# Antibody Fv variants against the ribonuclease P protein component

Target, the ribonuclease P protein component: MKPRFRITRAIDFKRVRHLGKTYTHPLAVLKIAQGEAENSRAGIITGKSIGNAVVRNRAKRRLRATLSKFLPFLIKPSDLLVIAREPINNATSVDLINAVKQLLNRAELIDSEDYDAGRPAS

Starting Fv, numbered sequentially along each chain: VH: QVQLVQSGAEVKKPGASVKVSCKASGYTFTYYDMHWVRQAPGQGLEWMGRITAYRGKTKYAPRLQDRVTMTRDTSTSTVYMELSSLRSEDTAVYYCARQDGHRGEDYWGQGTTVTVSS VL: DVVMTQSPLSLPVTLGQPASISCKSSQSLLNSDGNNYLHWFQQRPGQSPRRLIYKGSNRDSGVPDRFSGSGSGTDFTLKISRVEAEDVGVYYCMQTSKIPRTFGQGTRLEIK

Predicted complex (target, then binder):
């Protein structure tokens, strides 16, 4: 995920965590606030409930790869937090793509015809 | 207060082009895509296309795609629709309309009358 | 293109009486997300369209509760429980399931 698509400031993390609208899925939680940069940005949270540092780092890399497929194409500039849930460790890449796509569709950040058309990001 | 203010009426001859503007105010321009819809005299509504305010990406109605061009200028919060090779059947009121996520269009401009006559 | 067919096209109604407008689509508008991508608009004489109902049955902010939408898939209905003088105008259904977006022909509601 290119650096311009990452939330880097603590104040931005706090804002999205506190004020962001929340959408839940078995694999992840999505929090969304109005974007404050020229492009959409995402932060990823992998808590200790996910596993040890190796497991958390793997989950973080998988979510970054998945989000990179969607962030450039969101229909409005948004700041996102994606919070991994433990079942992500057993999810396939297809499962993860579908989970993120479902969350983004419920948040109305992708076109509905793109969701129903069955177009995977990859 | 959300407002969409369109440019004034136009009279054109067949074969000419027209460019209609739609200036947005009262909201963050890049958060909402803009649609164009036209209505011939005494007729229903026809969707022409949309442009994303954020990325400038367009989708056009297939029967107009060879003649319509939509652009936007984020510095002036303005969307433009240009229709070329005008015909008499292009005589209509042209509306811009702001997309509300997956819920259709929530705010509409006042309309711009374009008359094409020989 | 998804063809949207409204009936009736002309609807004279006595003040205070109910009105019902049908909209039928040539394809299902039910998305895999469980939503029906069908919306209703009102166009009063000399005015721009105004959204009334989105996603089949959700009333827009500021729309009186005498307006209701129902239906799913290919068959949708807009109802006005008690018509008022301000309800005069043309009503359109519109689908947002497929490109190009398409409207019904319109239903002209008049007070008789």

All structures and effects on binding were computed, and none was tested experimentally.

1. For heavy-chain Y31N with H102K, the model predicted greatly impaired binding. In the starting design, heavy-chain Tyr31 in CDR-H1 hydrogen-bonded to target Gln34 and the Gly35 backbone. Heavy-chain His102 in CDR-H3 lay against target Asn105, Glu108 and Ser112 and bonded to the backbone of Ile110 and Ser112. The variant could not be placed reliably, so which contacts failed was unclear.

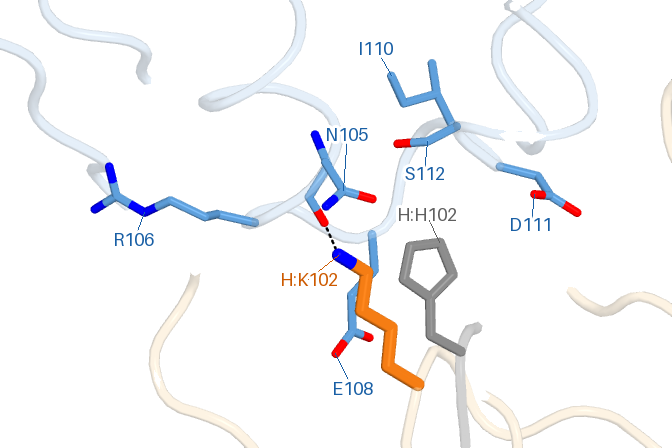
Heavy-chain H102K, with the old side chain gray, the new one orange and target residues, including Asn105, Glu108, Ile110 and Ser112, blue. Only one of the repeated predictions is pictured each time, with dashes for its possible hydrogen bonds; only those that persist from model to model count as bonds in the text.

2. With heavy-chain Y31N and R55I, predicted binding moved sharply downward, and no dependable complex emerged. Heavy-chain Arg55 in CDR-H2 had hydrogen-bonded to the backbone of target Leu71 and Pro72 and touched Phe73. An isoleucine side chain cannot donate such bonds, a possible cost that was not separated from the change at position 31.

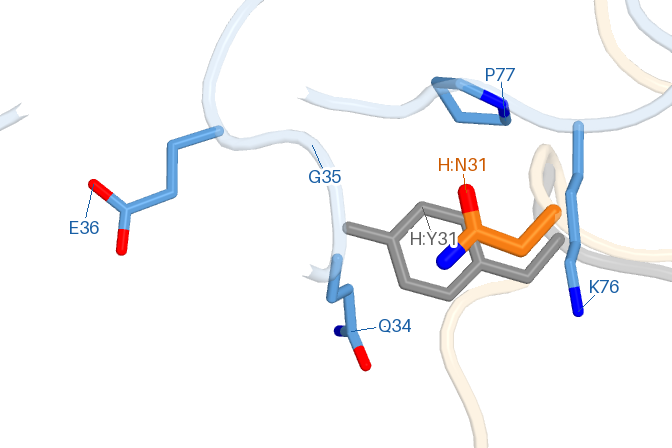
Heavy-chain Y31N, overlaid on the earlier pose, near target Gln34, Gly35 and Pro77.

3. Carrying heavy-chain Y54K and R103M, the Fv was expected to bind far more loosely. Heavy-chain Tyr54 in CDR-H2 had rested between two target loops, against Glu38, Asn39, Lys76 and Pro77, while heavy-chain Arg103 in CDR-H3 paired with target Glu108. The new arrangement was uncertain, but removing both an aromatic ring and a salt bridge plausibly weakened two separate patches.

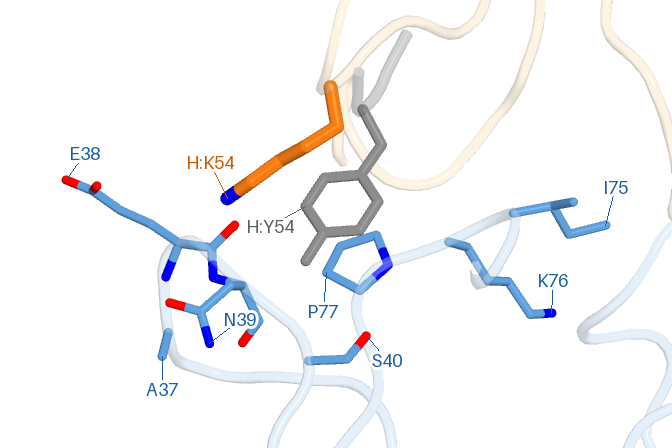
Heavy-chain Y54K, overlaid on the earlier pose, among target Glu38, Asn39, Lys76 and Pro77.

4. Modeling light-chain S32H with Y37P suggested poorer binding. In CDR-L1, Ser32 had hydrogen-bonded to target Asp116 through both backbone and side chain, whereas histidine only leaned on target Tyr115. Proline gave up the tyrosine's contact with target Ser112, and light-chain Asn31 lost its bond to that residue's backbone, suggesting that the loop had shifted.

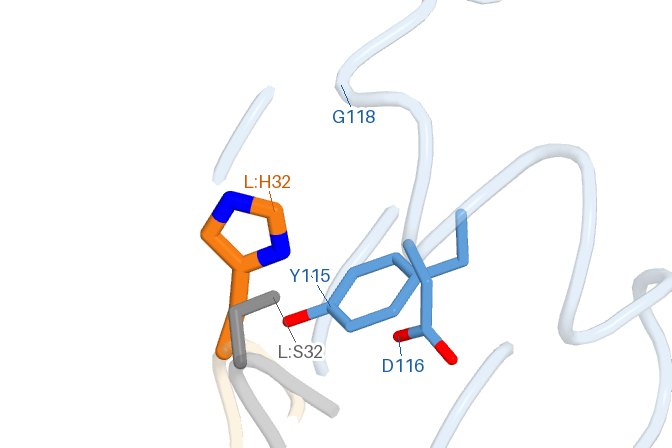
Light-chain S32H beside target Tyr115, Asp116 and Gly118.

5. The prediction for heavy-chain Y54R with H102I was severely impaired binding. No trustworthy pose was obtained. Arginine lacks the ring that had lain against target Lys76 and Pro77, and isoleucine cannot reproduce histidine's hydrogen bonds to the target backbone, so either substitution could have contributed.

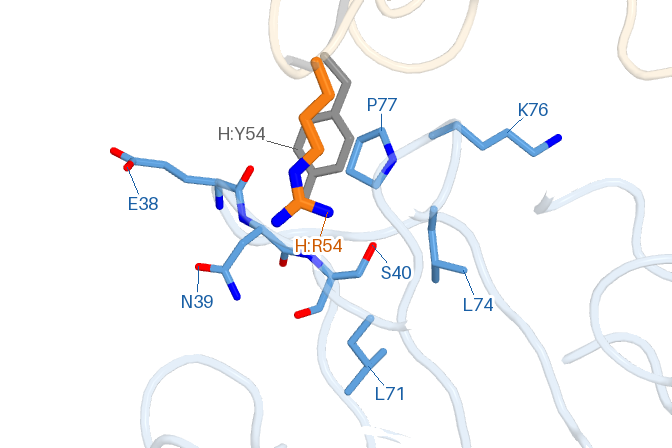
Heavy-chain Y54R, superposed on the earlier pose, with target Glu38, Asn39, Lys76 and Pro77.

6. Heavy-chain Y54W with light-chain T96K shifted predicted binding upward, and this became the best design so far. Tryptophan kept the hydrogen bond to the target's Glu38 backbone, lost the one to Ser40, and packed against Ile75 as well as Asn39, Lys76 and Pro77. Light-chain Lys96 in CDR-L3, like the threonine before it, only grazed target Ser112 and Glu113. The added nonpolar contact or the positive charge near an acidic stretch may have helped.

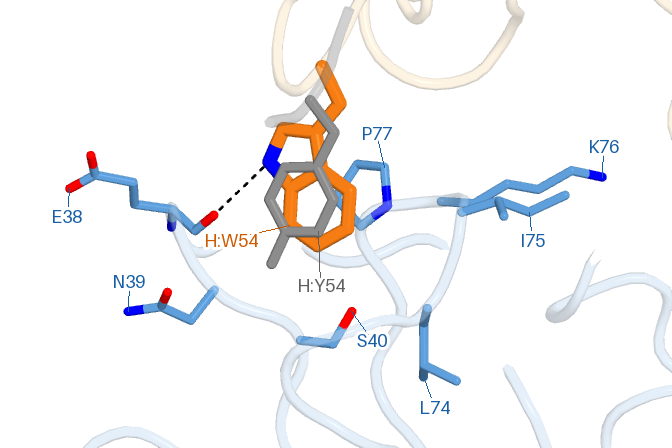
Heavy-chain Y54W among target Glu38, Asn39, Ile75, Lys76 and Pro77.

7. With heavy-chain G101R and light-chain D33T, that design was predicted to bind much more loosely. Heavy-chain Gly101 had scarcely reached target Glu108, while light-chain Asp33 had hydrogen-bonded to target Asn105 and lain against Tyr115. Arginine may have crowded CDR-H3 and threonine may have missed the bond, but there was no reliable structure in which to check.

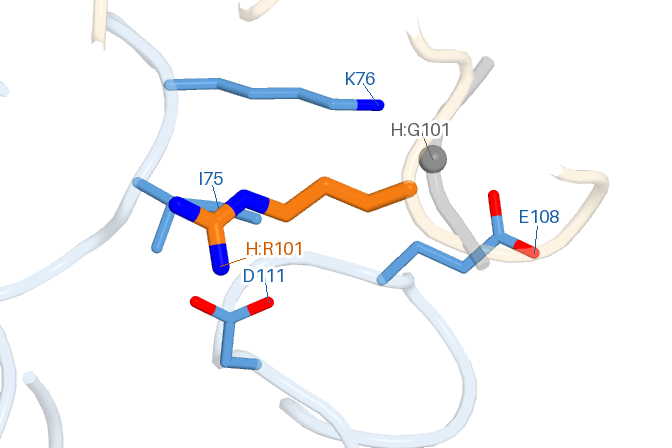
Heavy-chain G101R, overlaid on the earlier pose, near target Ile75, Lys76, Glu108 and Asp111.

8. Calculations on heavy-chain Q99H with G101H pointed to much poorer binding. The original CDR-H3 residues had only brushed target Asp111 and Glu108, respectively, and the variant had no well-defined pose. Lost contacts did not explain the result, although two added rings might have distorted the loop.

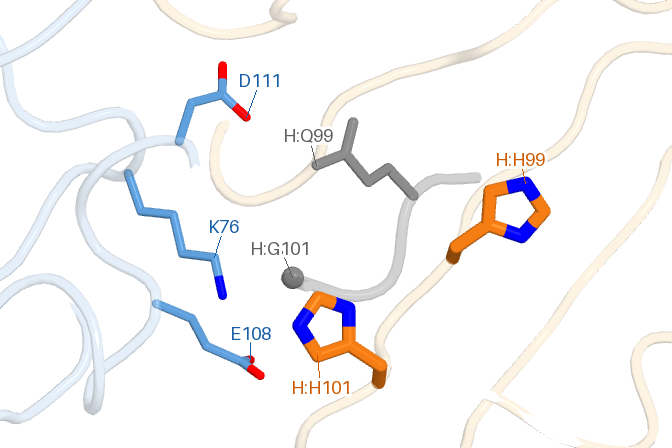
Heavy-chain Q99H and G101H, superposed on the earlier pose, with target Lys76, Glu108 and Asp111.

9. For heavy-chain W54Y with H102L, the model indicated greatly impaired binding and gave no credible complex. Tyrosine at position 54 had supported a defined interface in the starting design, which made leucine the likelier cause, though it was not tested alone. Its side chain could not replace the hydrogen bond from heavy-chain His102 to the backbone of target Ile110.

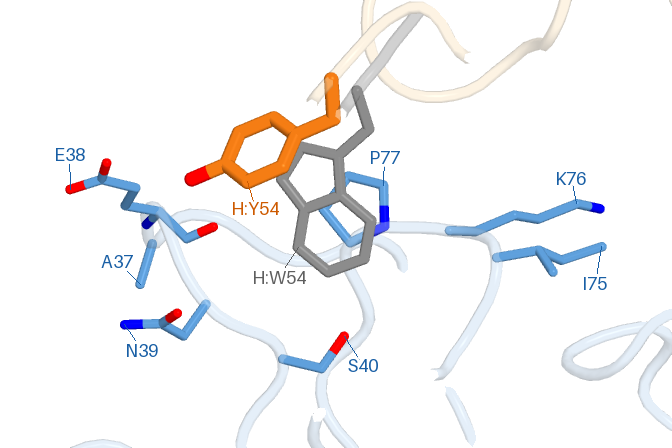
Heavy-chain W54Y, overlaid on the earlier pose, among target Glu38, Asn39, Ile75 and Pro77.

10. Heavy-chain Y31H with R103Q sent computed binding steeply downward. In the best design so far, heavy-chain Tyr31 rested on target Gln34, Lys76 and Pro77, and heavy-chain Arg103 formed a salt bridge with target Glu108. The variant's placement was unresolved. As in variant 3, a neutral residue at position 103 removed a charge pair, which may have contributed.

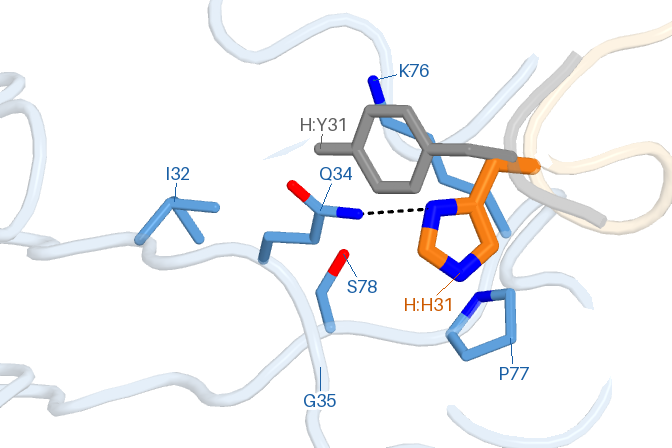
Heavy-chain Y31H beside target Gln34, Lys76 and Pro77.

11. Given heavy-chain W54N and light-chain S32R, the Fv was expected to hold the target more loosely. The small asparagine hardly reached target Leu74 and Ile75, giving up tryptophan's broad packing. Light-chain Arg32 kept the backbone bond to target Asp116 and lost serine's side-chain bond, but gained packing there and a bond to the target's Tyr115 backbone. Those gains apparently did not offset the losses.

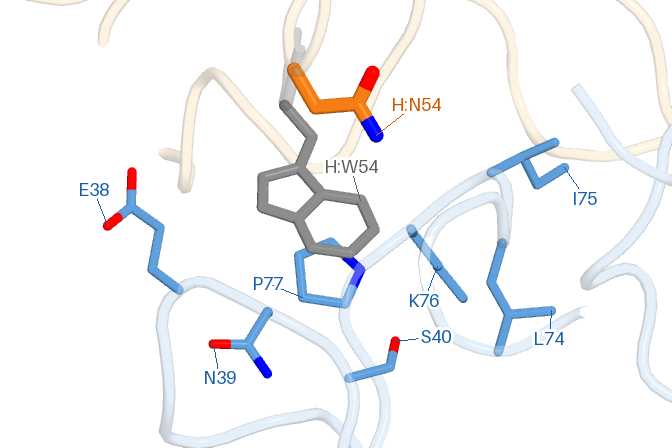
Heavy-chain W54N with target Asn39, Leu74, Ile75, Lys76 and Pro77.

12. Modeling heavy-chain Y31D with light-chain Y37R suggested far poorer binding. Both substitutions replaced a tyrosine with a charged residue, the first beside target Gln34, Lys76 and Pro77 and the second beside target Ser112. Partly burying those charges may have been costly, but the geometry was too uncertain to tell.

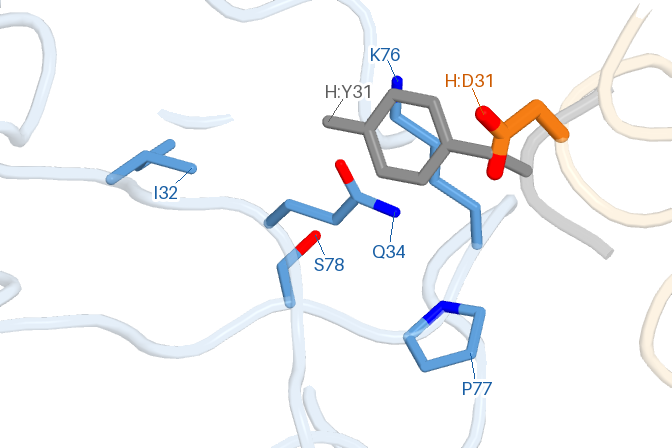
Heavy-chain Y31D near target Gln34, Lys76 and Pro77.

13. The prediction for heavy-chain Y31N with W54F was improved binding, and both were carried forward. Heavy-chain Asn31 hydrogen-bonded to target Gln34 and touched Lys76. Phenylalanine lost the bond to the target's Glu38 backbone but kept tryptophan's packing partners, implying that the ring mattered more than the bond. Heavy-chain Thr30 also gained contact with target Pro77, and heavy-chain Lys59 a salt bridge with target Asp114. The losses in variants 1 and 2 therefore probably owed more to H102K and R55I than to Y31N, although the background differed.

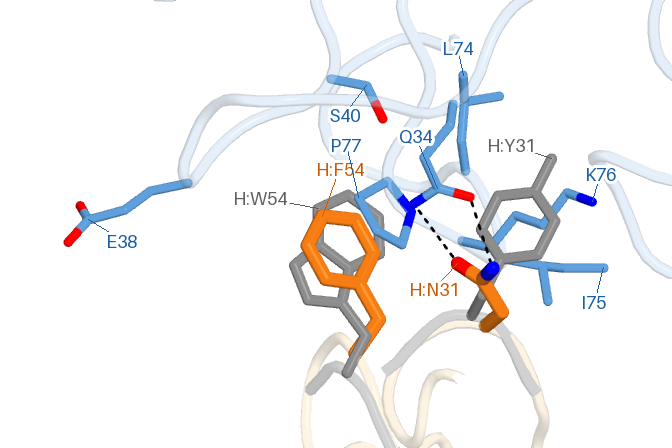
Heavy-chain Y31N and W54F with target Gln34, Ile75, Lys76 and Pro77.

14. With heavy-chain D33A and light-chain R101N, predicted binding rose, making this the best design so far. Heavy-chain Asp33 in CDR-H1 had sat near target Asp111, so neutral alanine, which just grazed target Ile75, plausibly relieved a repulsion. Light-chain Asn101 in CDR-L3 hydrogen-bonded to target Glu113, whereas arginine had made no stable contact. On the heavy chain, Lys59 regained a salt bridge with target Asp111, Lys57 met target Phe73, and Arg55 left that ring and bonded to target Asn39. Heavy-chain Thr30 lost its contact with target Pro77. Neither substitution could be credited alone.

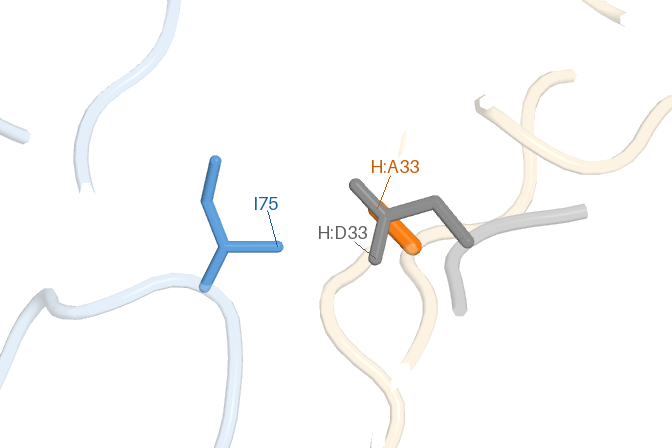
Heavy-chain D33A beside target Ile75.

15. Bearing light-chain N31Y and S97M, that design was predicted to bind far more loosely. Light-chain Asn31 had bonded to the backbone of target Ser112, but the larger tyrosine engaged target Lys101 instead, and light-chain Ser32 lost both bonds to target Asp116. Methionine in CDR-L3 found no lasting contact, where serine had skimmed target Ser112 and Glu113. CDR-L1 seemed to have been drawn away from its partners.

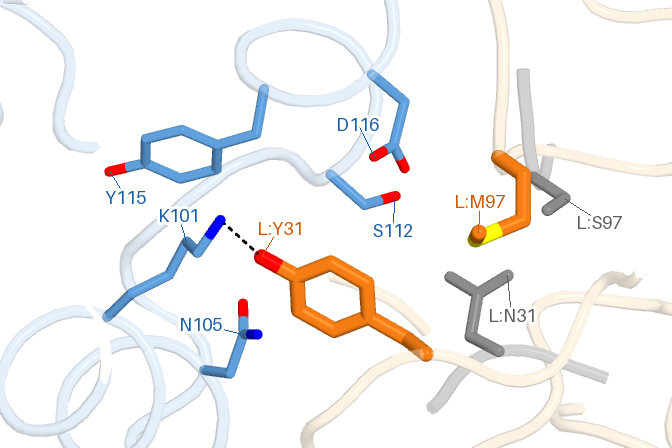
Light-chain N31Y and S97M with target Lys101, Ser112 and Asp116.

16. Calculations on heavy-chain K57R with H102W suggested much poorer binding. Arginine in CDR-H2 stayed against target Phe73 and added a bond to the Pro72 backbone. Tryptophan retained histidine's contacts, including the bond to target Ile110, and also reached Asp111 and Tyr115. These richer contacts did not explain the decline, though strain from the larger ring was one possibility.

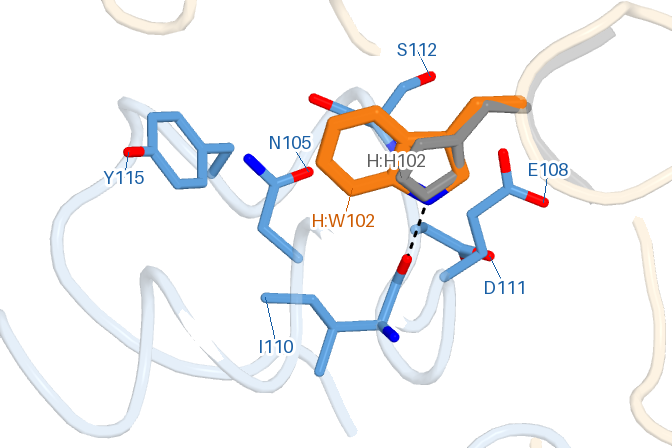
Heavy-chain H102W among target Asn105, Glu108, Ile110, Asp111, Ser112 and Tyr115.

17. For heavy-chain F54R with H102I, the model predicted severely impaired binding and could not position the Fv with confidence. Phenylalanine had lain against target Glu38, Lys76 and Pro77, and histidine had bonded to the target's Ile110 backbone. As in variant 5, losing both aromatic packing and a polar anchor was the likely reason.

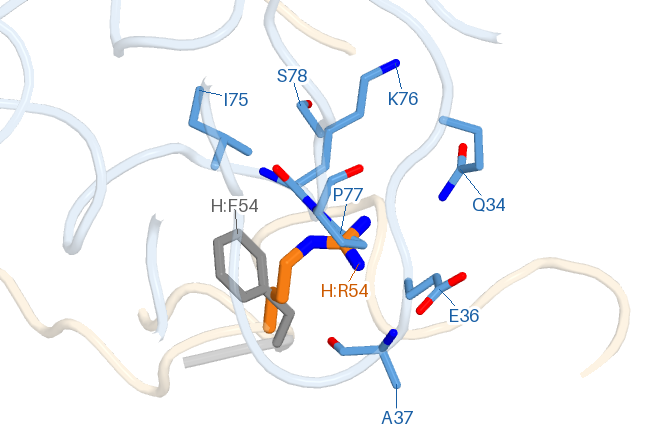
Heavy-chain F54R, overlaid on the earlier pose, near target Ile75, Lys76 and Pro77.

Variant 14 was the best overall, with far better predicted binding than the start and a confidently modeled interface. It carried heavy-chain Y31N, D33A and Y54F and light-chain T96K and R101N.

Final Fv: VH: QVQLVQSGAEVKKPGASVKVSCKASGYTFTNYAMHWVRQAPGQGLEWMGRITAFRGKTKYAPRLQDRVTMTRDTSTSTVYMELSSLRSEDTAVYYCARQDGHRGEDYWGQGTTVTVSS VL: DVVMTQSPLSLPVTLGQPASISCKSSQSLLNSDGNNYLHWFQQRPGQSPRRLIYKGSNRDSGVPDRFSGSGSGTDFTLKISRVEAEDVGVYYCMQKSKIPNTFGQGTRLEIK

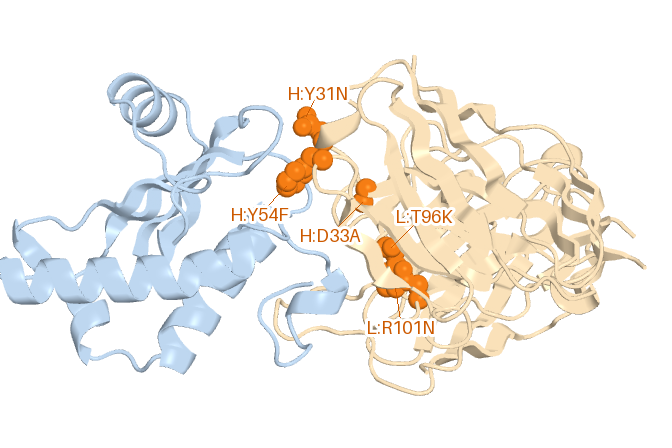
The whole final complex, with the target pale blue, the Fv pale orange and side chains that differ from the start as orange spheres.

The predictions favored a binder that met the target's acidic stretch, from Glu108 to Asp116, with positive charges and hydrogen bonds. In the final complex, heavy-chain Arg50 and Lys59 paired with target Asp111, heavy-chain Lys59 also with target Asp114, and heavy-chain Arg103 with target Glu108. Light-chain Lys96 and Asn101 engaged target Glu113. A small neutral residue at heavy-chain position 33 suited this surface, as did the compact, polar light-chain Asn31, Ser32 and Asp33, which bonded to target Ser112, Asp116 and Asn105, respectively.

Against the target loops around Glu38 and Pro77, the predictions favored an aromatic ring at heavy-chain position 54, where phenylalanine sufficed, supported by hydrogen bonds from heavy-chain Asn31 and Arg55. They argued against lysine, arginine or asparagine at position 54 and, elsewhere on the heavy chain, against an acid at 33, bulk at 101, a neutral residue at 103 and every replacement tried for His102. Disturbing CDR-L1, including light-chain Tyr37, also accompanied weaker predicted binding. Because substitutions came in pairs, each of these single-position preferences remained an inference.